User: The target is an addiction module component from Niabella.

Target sequence: MENNRNNERIVSLQLSNDEAIVLLEWLINFNQEEHSGLFEDQSEKRALWNLEALLEKNVTEILNPDYLEILAKARERLRDDA

Starting nanobody, numbered sequentially along its chain: QVQLQESGGGLVQAGGSLTLSCAVSGLTSDNYVIGWFRQAPGKEREFVAAIILRSGNTYYTDSVKGRFTISRDNAKNTVFLQMNSLKPEDTAVYYCAAGRRKSLYSTVSVEGYDYWGQGTQVTVSS

Here is the predicted structure of the unmutated complex.
């Protein structure tokens, strides 16, 4: 169709709920700080900010009073065996 | 320095509407969250609503969902709380607050906010 520049193509990914929660928590903290020298181009920061925003629309546990326990259990389920 | 000033409080009848405004100045980036909290007499300050400035994503406590809307005027650095279908239980001092977000939970907790306005009284009569 139209699409003259590929800027309308969508890539869909699936994450488990545990992956989404753990990644979102990390992105919130990571995106809060300046990371001098880590990025090659500002578009990489934009992509991480957009990923944070999309995960946040899909993760509802923030309103759960047990959120810290939910996060701890999600980390435990995902962590590699020591 | 971040400064916050609320306005728009007052007396309103149950079922009515009111818009609160929070004028925000001194932000150094777009990585702040702006939240509204309220405190009724004898109670602790409780979360009402928040907006994440970088993304525009919003959060609401359950008791106000569908009745309250938080929004921002990009041109004037003002955050609004539109309150519809007001109930006597909404009577409180409403505070605007700002903080840099460090975790998901900090968005809905008083401890996540570093800067606070003076508060504006909202009174809903039956």
């Amino acid at each position: 169709m139209e699409n003259n520049r590929n800027n309308e193509r969508i890539v869909s990914l699936q994450l488990s709920n545990d992956e989404a929660i753990v990644l979102l928590e990390w992105l919130i903290n990571f995106n809060q700080e300046e990371h001098s020298g880590l990025f090659e181009d500002q578009s990489e920061k934009r992509a991480l900010w957009n990923l944070e925003a999309l995960l946040e629309k899909n993760v509802t546990e923030i309103l759960n009073p047990d959120y810290l326990e939910i996060l701890a259990k999600a980390r435990e389920r995902l962590r590699d065996d020591a | 320095q971040v400064q916050l000033q609320e306005s728009g409080g007052g007396l309103v009848q149950a079922g009515g509407s009111l818009t609160l405004s929070c004028a925000v100045s001194g932000l150094t980036s777009d990585n702040y969250v702006i939240g509204w909290f309220r405190q009724a007499p004898g109670k602790e300050r409780e979360f009402v609503a928040a907006i994440i400035l970088r993304s525009g994503n919003t959060y609401y406590t359950d008791s106000v969902k569908g009745r309250f809307t938080i929004s921002r005027d990009n041109a004037k650095n003002t955050v609004f709380l539109q309150m519809n279908s007001l109930k006597p239980e909404d009577t409180a001092v409403y505070y605007c607050a700002a903080g840099r977000r460090k975790s998901l939970y900090s968005t809905v907790s008083v401890e996540g906010y570093d800067y606070w306005g003076q508060g504006t009284q909202v009174t809903v009569s039956s």

Model: All structures and binding outcomes here are predictions, with no experiments behind them.

User: Up, down, or flat: how is binding affected by giving the binder serine in place of Asn31 and alanine in place of Leu104?

Model: Up, by prediction, so this becomes the running best. In CDR1, Ser31 makes a backbone hydrogen bond to target Gln32, which asparagine rested against. In CDR3, Ala104 gives up leucine's contacts with target Leu24 and Ile28 but keeps Ile62, Tyr67 and a backbone hydrogen bond to Glu25. Binder Tyr59 and Arg100 also gain contacts. Neither mutation can be credited alone.

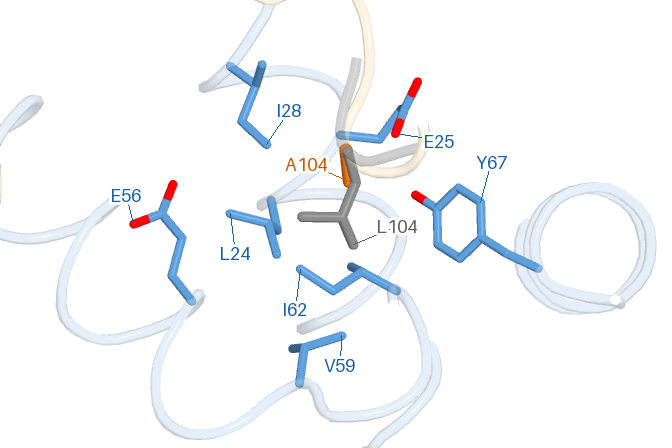
Alanine in place of Leu104 near target Ile28, Ile62 and Tyr67, with the old side chain gray, the new orange and target residues blue. Dashes in these pictures mark polar contacts in a single prediction; some don't hold up in repeat predictions, and the text doesn't count them.

User: Explain what phenylalanine in place of Arg54, with proline in place of Tyr105, does to binding.

Model: It greatly impairs predicted binding. Arg54 in CDR2 lay against target Trp49, and Tyr105 in CDR3 against target Tyr67; now the binder cannot be placed reliably. Proline may distort its loop, but either mutation could be responsible.

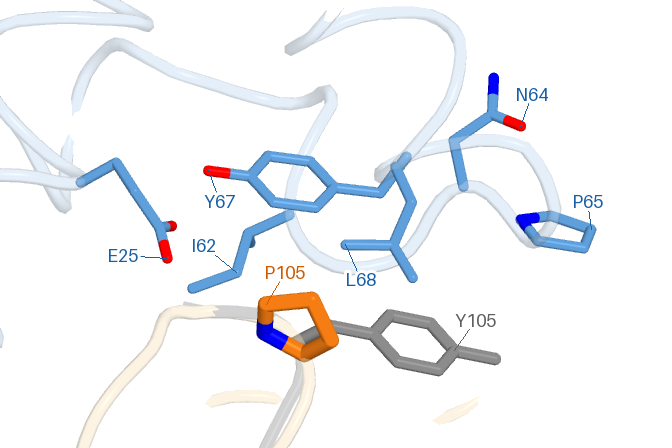
Proline in place of Tyr105, near target Tyr67 and Leu68.

User: Is binding enhanced by glutamine in place of Arg54?

Model: No, it is predicted to diminish. Glutamine still touches target Trp49, so arginine's reach or positive charge, which suits an aromatic face, may matter.

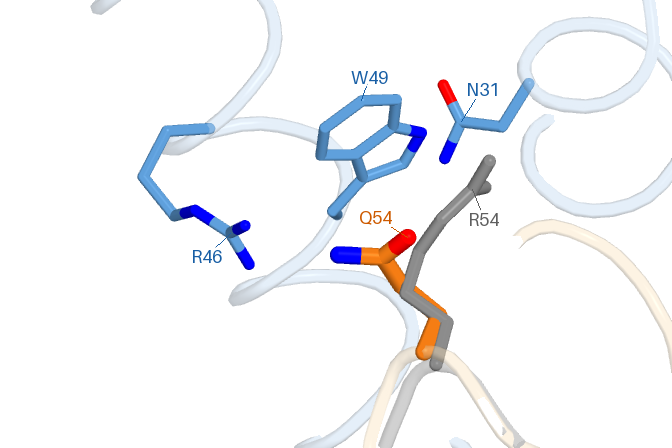
Glutamine in place of Arg54, near target Trp49.

User: How's binding affected by arginine in place of Tyr105?

Model: It isn't, really, in the prediction. Arginine keeps the contact with target Tyr67 and adds hydrogen bonds to the backbone of target Ile62 and Asn64. These may only offset losing the ring, and the running best keeps tyrosine.

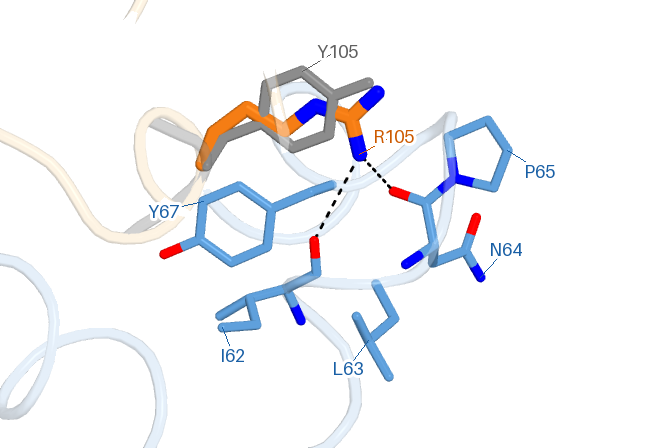
Arginine in place of Tyr105, near target Ile62, Asn64 and Tyr67.

User: Up, down, or flat for tryptophan in place of Arg54?

Model: Down, as modelled. Tryptophan touches target Ala53 as well as Trp49, while binder Arg100 loses its hydrogen bond to the target and Tyr59 gains one. A broader surface apparently cannot substitute for arginine.

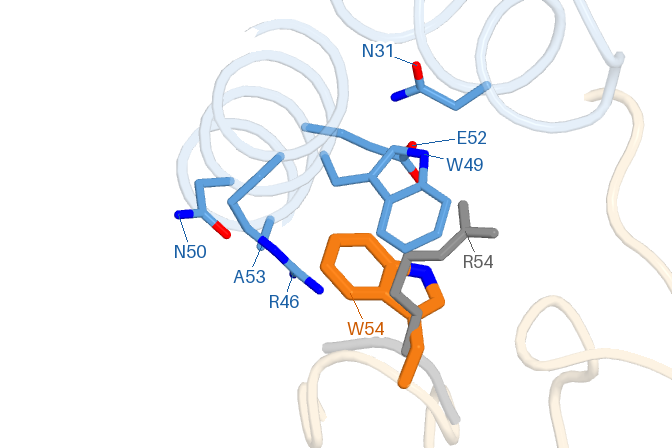
Tryptophan in place of Arg54, near target Trp49 and Ala53.

User: Explain what leucine in place of Arg100 does.

Model: It leaves predicted binding about unchanged and is not carried forward. This CDR3 arginine hydrogen-bonded to the backbone of target Gln32, a residue leucine only grazes. That bond seems dispensable.

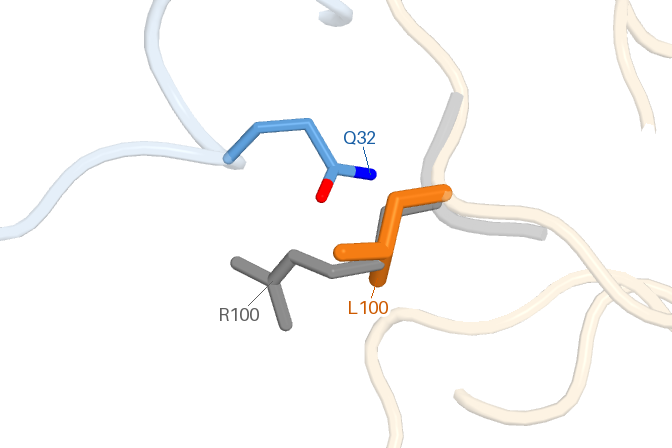
Leucine in place of Arg100, near target Gln32.

User: Does asparagine in place of Arg54 enhance binding?

Model: No, predicted binding is sharply diminished. No dependable arrangement of the complex emerges. Asparagine is short and neutral, so it may be unable to cover target Trp49 as arginine does.

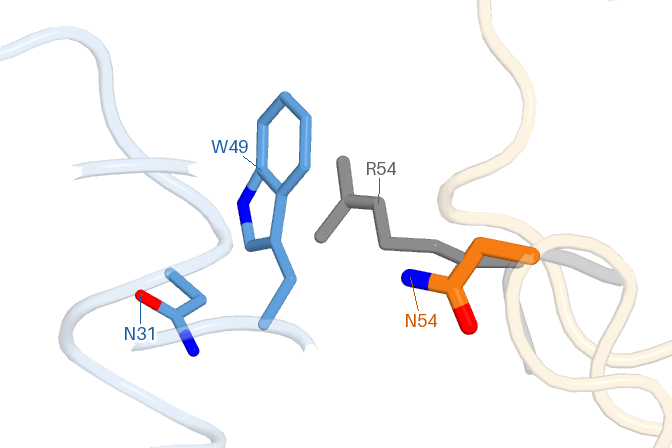
Asparagine in place of Arg54, overlaid on the earlier design's pose near target Asn31 and Trp49.

User: How's binding affected by arginine in place of Asn57?

Model: Negatively, the prediction says. This CDR2 asparagine hydrogen-bonded to target Glu56 and the backbone of Ala53, and leaned on Lys57. Arginine merely rests against Glu56, with no salt bridge despite the opposite charges. A compact polar group probably fits better.

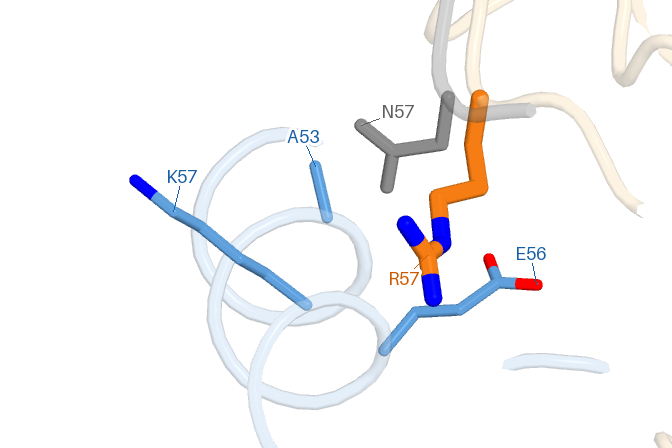
Arginine in place of Asn57, near target Ala53, Glu56 and Lys57.

User: Up, down, or flat for leucine in place of Ile52 plus aspartate in place of Tyr59?

Model: Far down, by prediction, with no trustworthy placement of the binder. Of these CDR2 residues, Ile52 only brushed target Glu56, while Tyr59 covered target Ile62 and Leu63. Aspartate would bring negative charge to a nonpolar patch beside Glu56, a plausible cause, though its effect is not isolated.

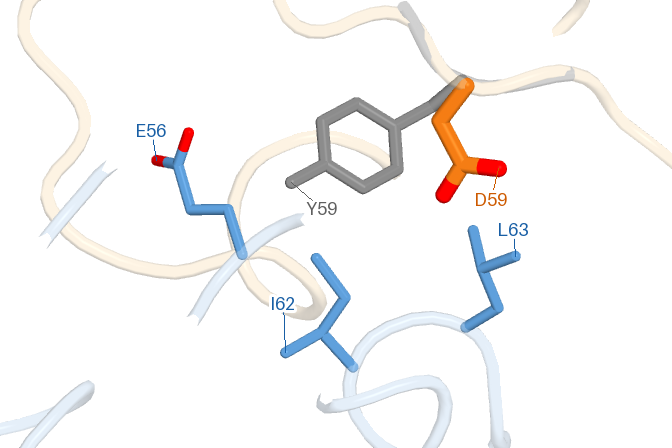
Aspartate in place of Tyr59, overlaid on the earlier design's pose near target Glu56, Ile62 and Leu63.

User: Explain what valine in place of Arg54 does.

Model: It impairs modelled binding. Like glutamine and tryptophan, valine retains contact with target Trp49, again suggesting that arginine's long, charged side chain supplies more than simple packing.

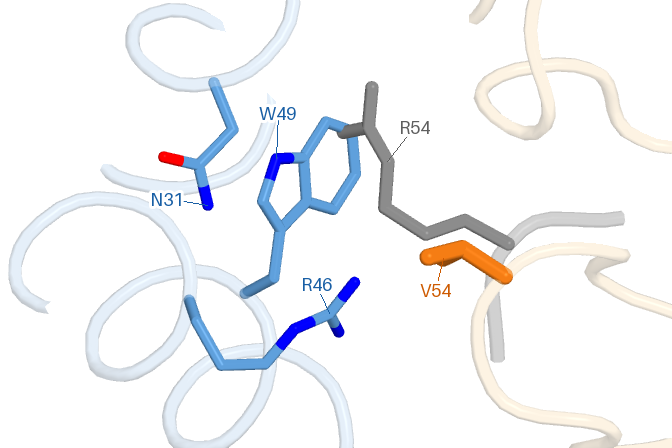
Valine in place of Arg54, near target Trp49.

User: Is binding enhanced by phenylalanine in place of Arg101?

Model: Yes, predicted binding is enhanced, making this the running best. This CDR3 position loses its salt bridges to target Glu52 and Glu56 but stays against Ile28. Binder Ile52 and Tyr59 gain contacts with target Glu56, and binder Lys102 with target Gln32. The ring may suit nonpolar Ile28 better, and salt bridges often scarcely repay the cost of stripping water from their charges.

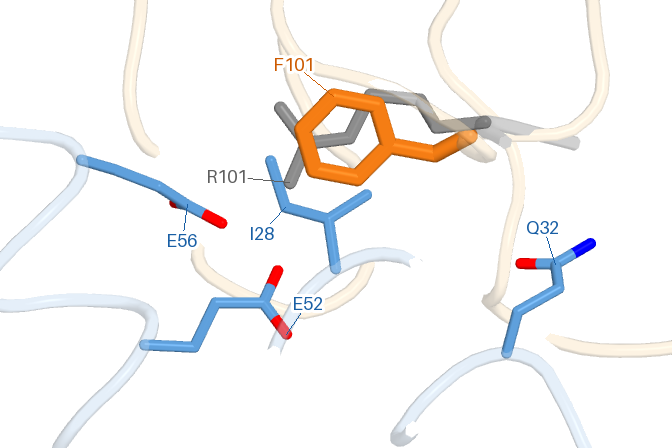
Phenylalanine in place of Arg101, near target Ile28, Glu52 and Glu56.

User: How's binding affected by leucine in place of Ser31 with serine in place of Arg54?

Model: Very negatively, as computed. In the running best, Ser31 only skims target Gln32, while Arg54 lies against target Trp49 and hydrogen-bonds to the backbone of target Asn31. The new design has no reliable docking arrangement. Earlier results make losing arginine the likelier cause, though leucine may contribute.

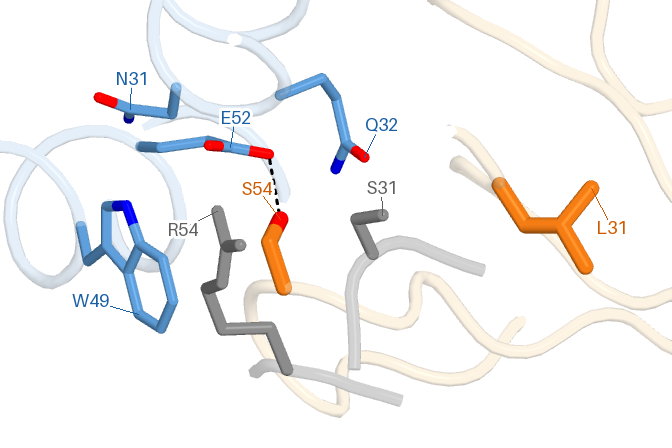
Serine in place of Arg54 and leucine in place of Ser31, near target Asn31, Gln32 and Trp49.

User: Up, down, or flat for isoleucine in place of Thr107?

Model: Up, by prediction, and the mutation joins the running best. Both side chains at this CDR3 position touch target Ile62, so the contacts alone don't explain the gain. Plausibly, a wholly nonpolar side chain matches that neighbour better than one bearing a hydroxyl.

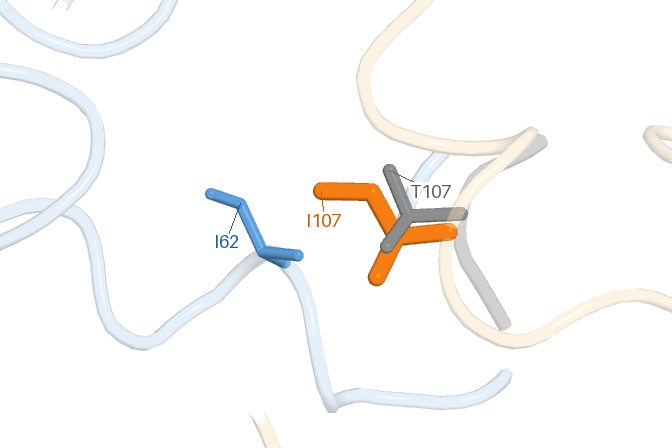
Isoleucine in place of Thr107, near target Ile62.

User: Explain what arginine in place of Phe101, with leucine in place of Ala104, does.

Model: It severely impairs predicted binding. Both mutations restore starting residues. Arginine regains its salt bridges, but leucine lacks alanine's contacts with target Ile62 and Tyr67, keeping only the backbone bond to Glu25. Binder Tyr105 also loses target Leu68. Leucine's bulk may unsettle the loop, but arginine has already fared worse than phenylalanine, so leucine cannot take all the blame.

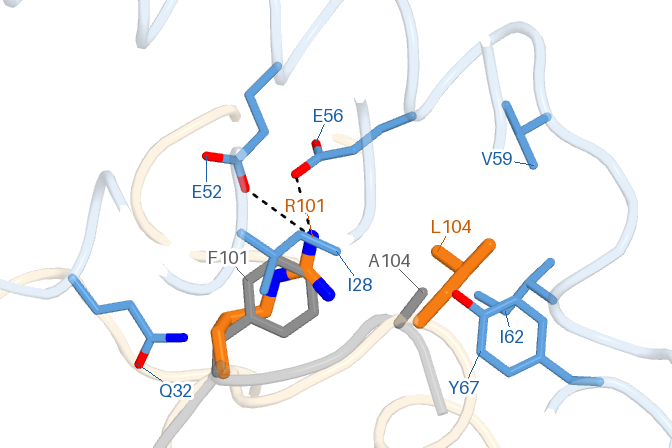
Leucine in place of Ala104 and arginine in place of Phe101, near target Ile28, Glu52, Glu56, Ile62 and Tyr67.

User: Does glutamate in place of Tyr105 enhance binding?

Model: No, it is expected to diminish greatly. Tyrosine lay against target Tyr67 and Leu68, whereas glutamate hardly reaches Tyr67. Since arginine was tolerated earlier, the trouble is probably lost packing or negative charge on an acidic target, rather than charge as such.

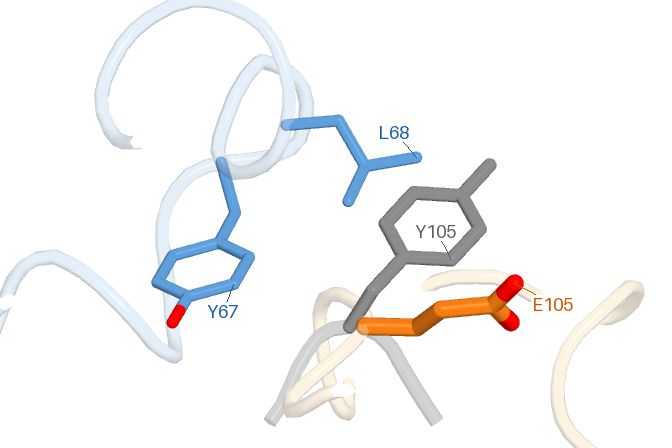
Glutamate in place of Tyr105, near target Tyr67 and Leu68.

User: How's binding affected by lysine in place of Arg54 and asparagine in place of Ser103?

Model: Very negatively, in the prediction. Lysine keeps target Trp49, adding a salt bridge to Glu34 and a hydrogen bond to the Gln32 backbone, but loses the bond to target Asn31. In CDR3, Asn103 loses serine's hydrogen bond to target Glu25. The binder shifts, and its Ile52 and Ser55 lose their contacts with target Glu56. Either mutation could drive this.

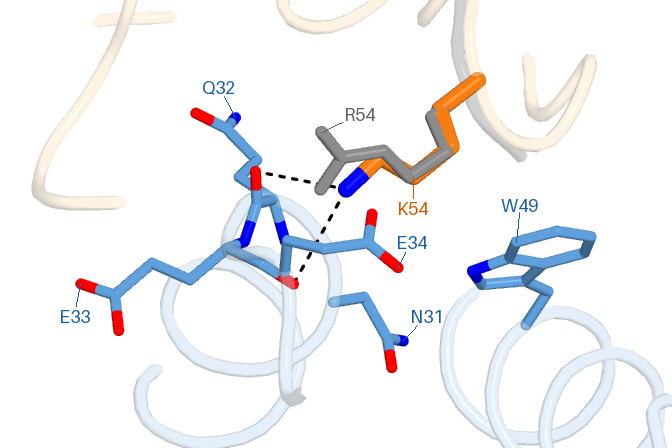
Lysine in place of Arg54 near target Gln32, Glu34 and Trp49, with the old binder overlaid on the new pose.

User: Which design is best overall?

Model: The one carrying Ser31, Phe101, Ala104 and Ile107. Its predicted binding is far better than the starting design's, with moderate confidence in the interface.

Final sequence: QVQLQESGGGLVQAGGSLTLSCAVSGLTSDSYVIGWFRQAPGKEREFVAAIILRSGNTYYTDSVKGRFTISRDNAKNTVFLQMNSLKPEDTAVYYCAAGRFKSAYSIVSVEGYDYWGQGTQVTVSS

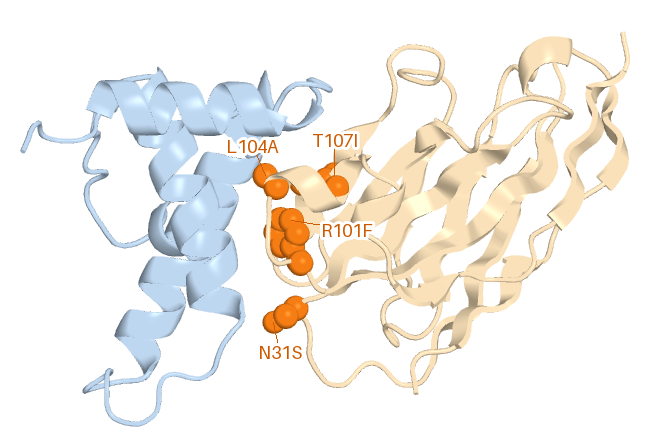
The whole final complex, with the target pale blue, the binder pale orange and side chains that differ from the start as orange spheres.

User: What does this target want from a binder?

Model: The predictions favor nonpolar packing from CDR3: an aromatic Phe101 on target Ile28, Ile107 on target Ile62, and a large side chain such as Tyr105 along target Tyr67 and Leu68. Small Ser103 and Ala104 hydrogen-bond to target Glu25, though neither position is tested alone.

In CDR2, they favor Arg54 against target Trp49 and compact, polar Asn57 bonding to target Ala53 and Glu56. The ring of Tyr59 over target Ile62 and Leu63 probably helps too.

They argue against replacing binder Arg54, or putting arginine at 57 or glutamate at 105. Paired mutations also cast doubt on aspartate at 59 and proline at 105. Extra salt bridges or hydrogen bonds do not by themselves promise better predicted binding.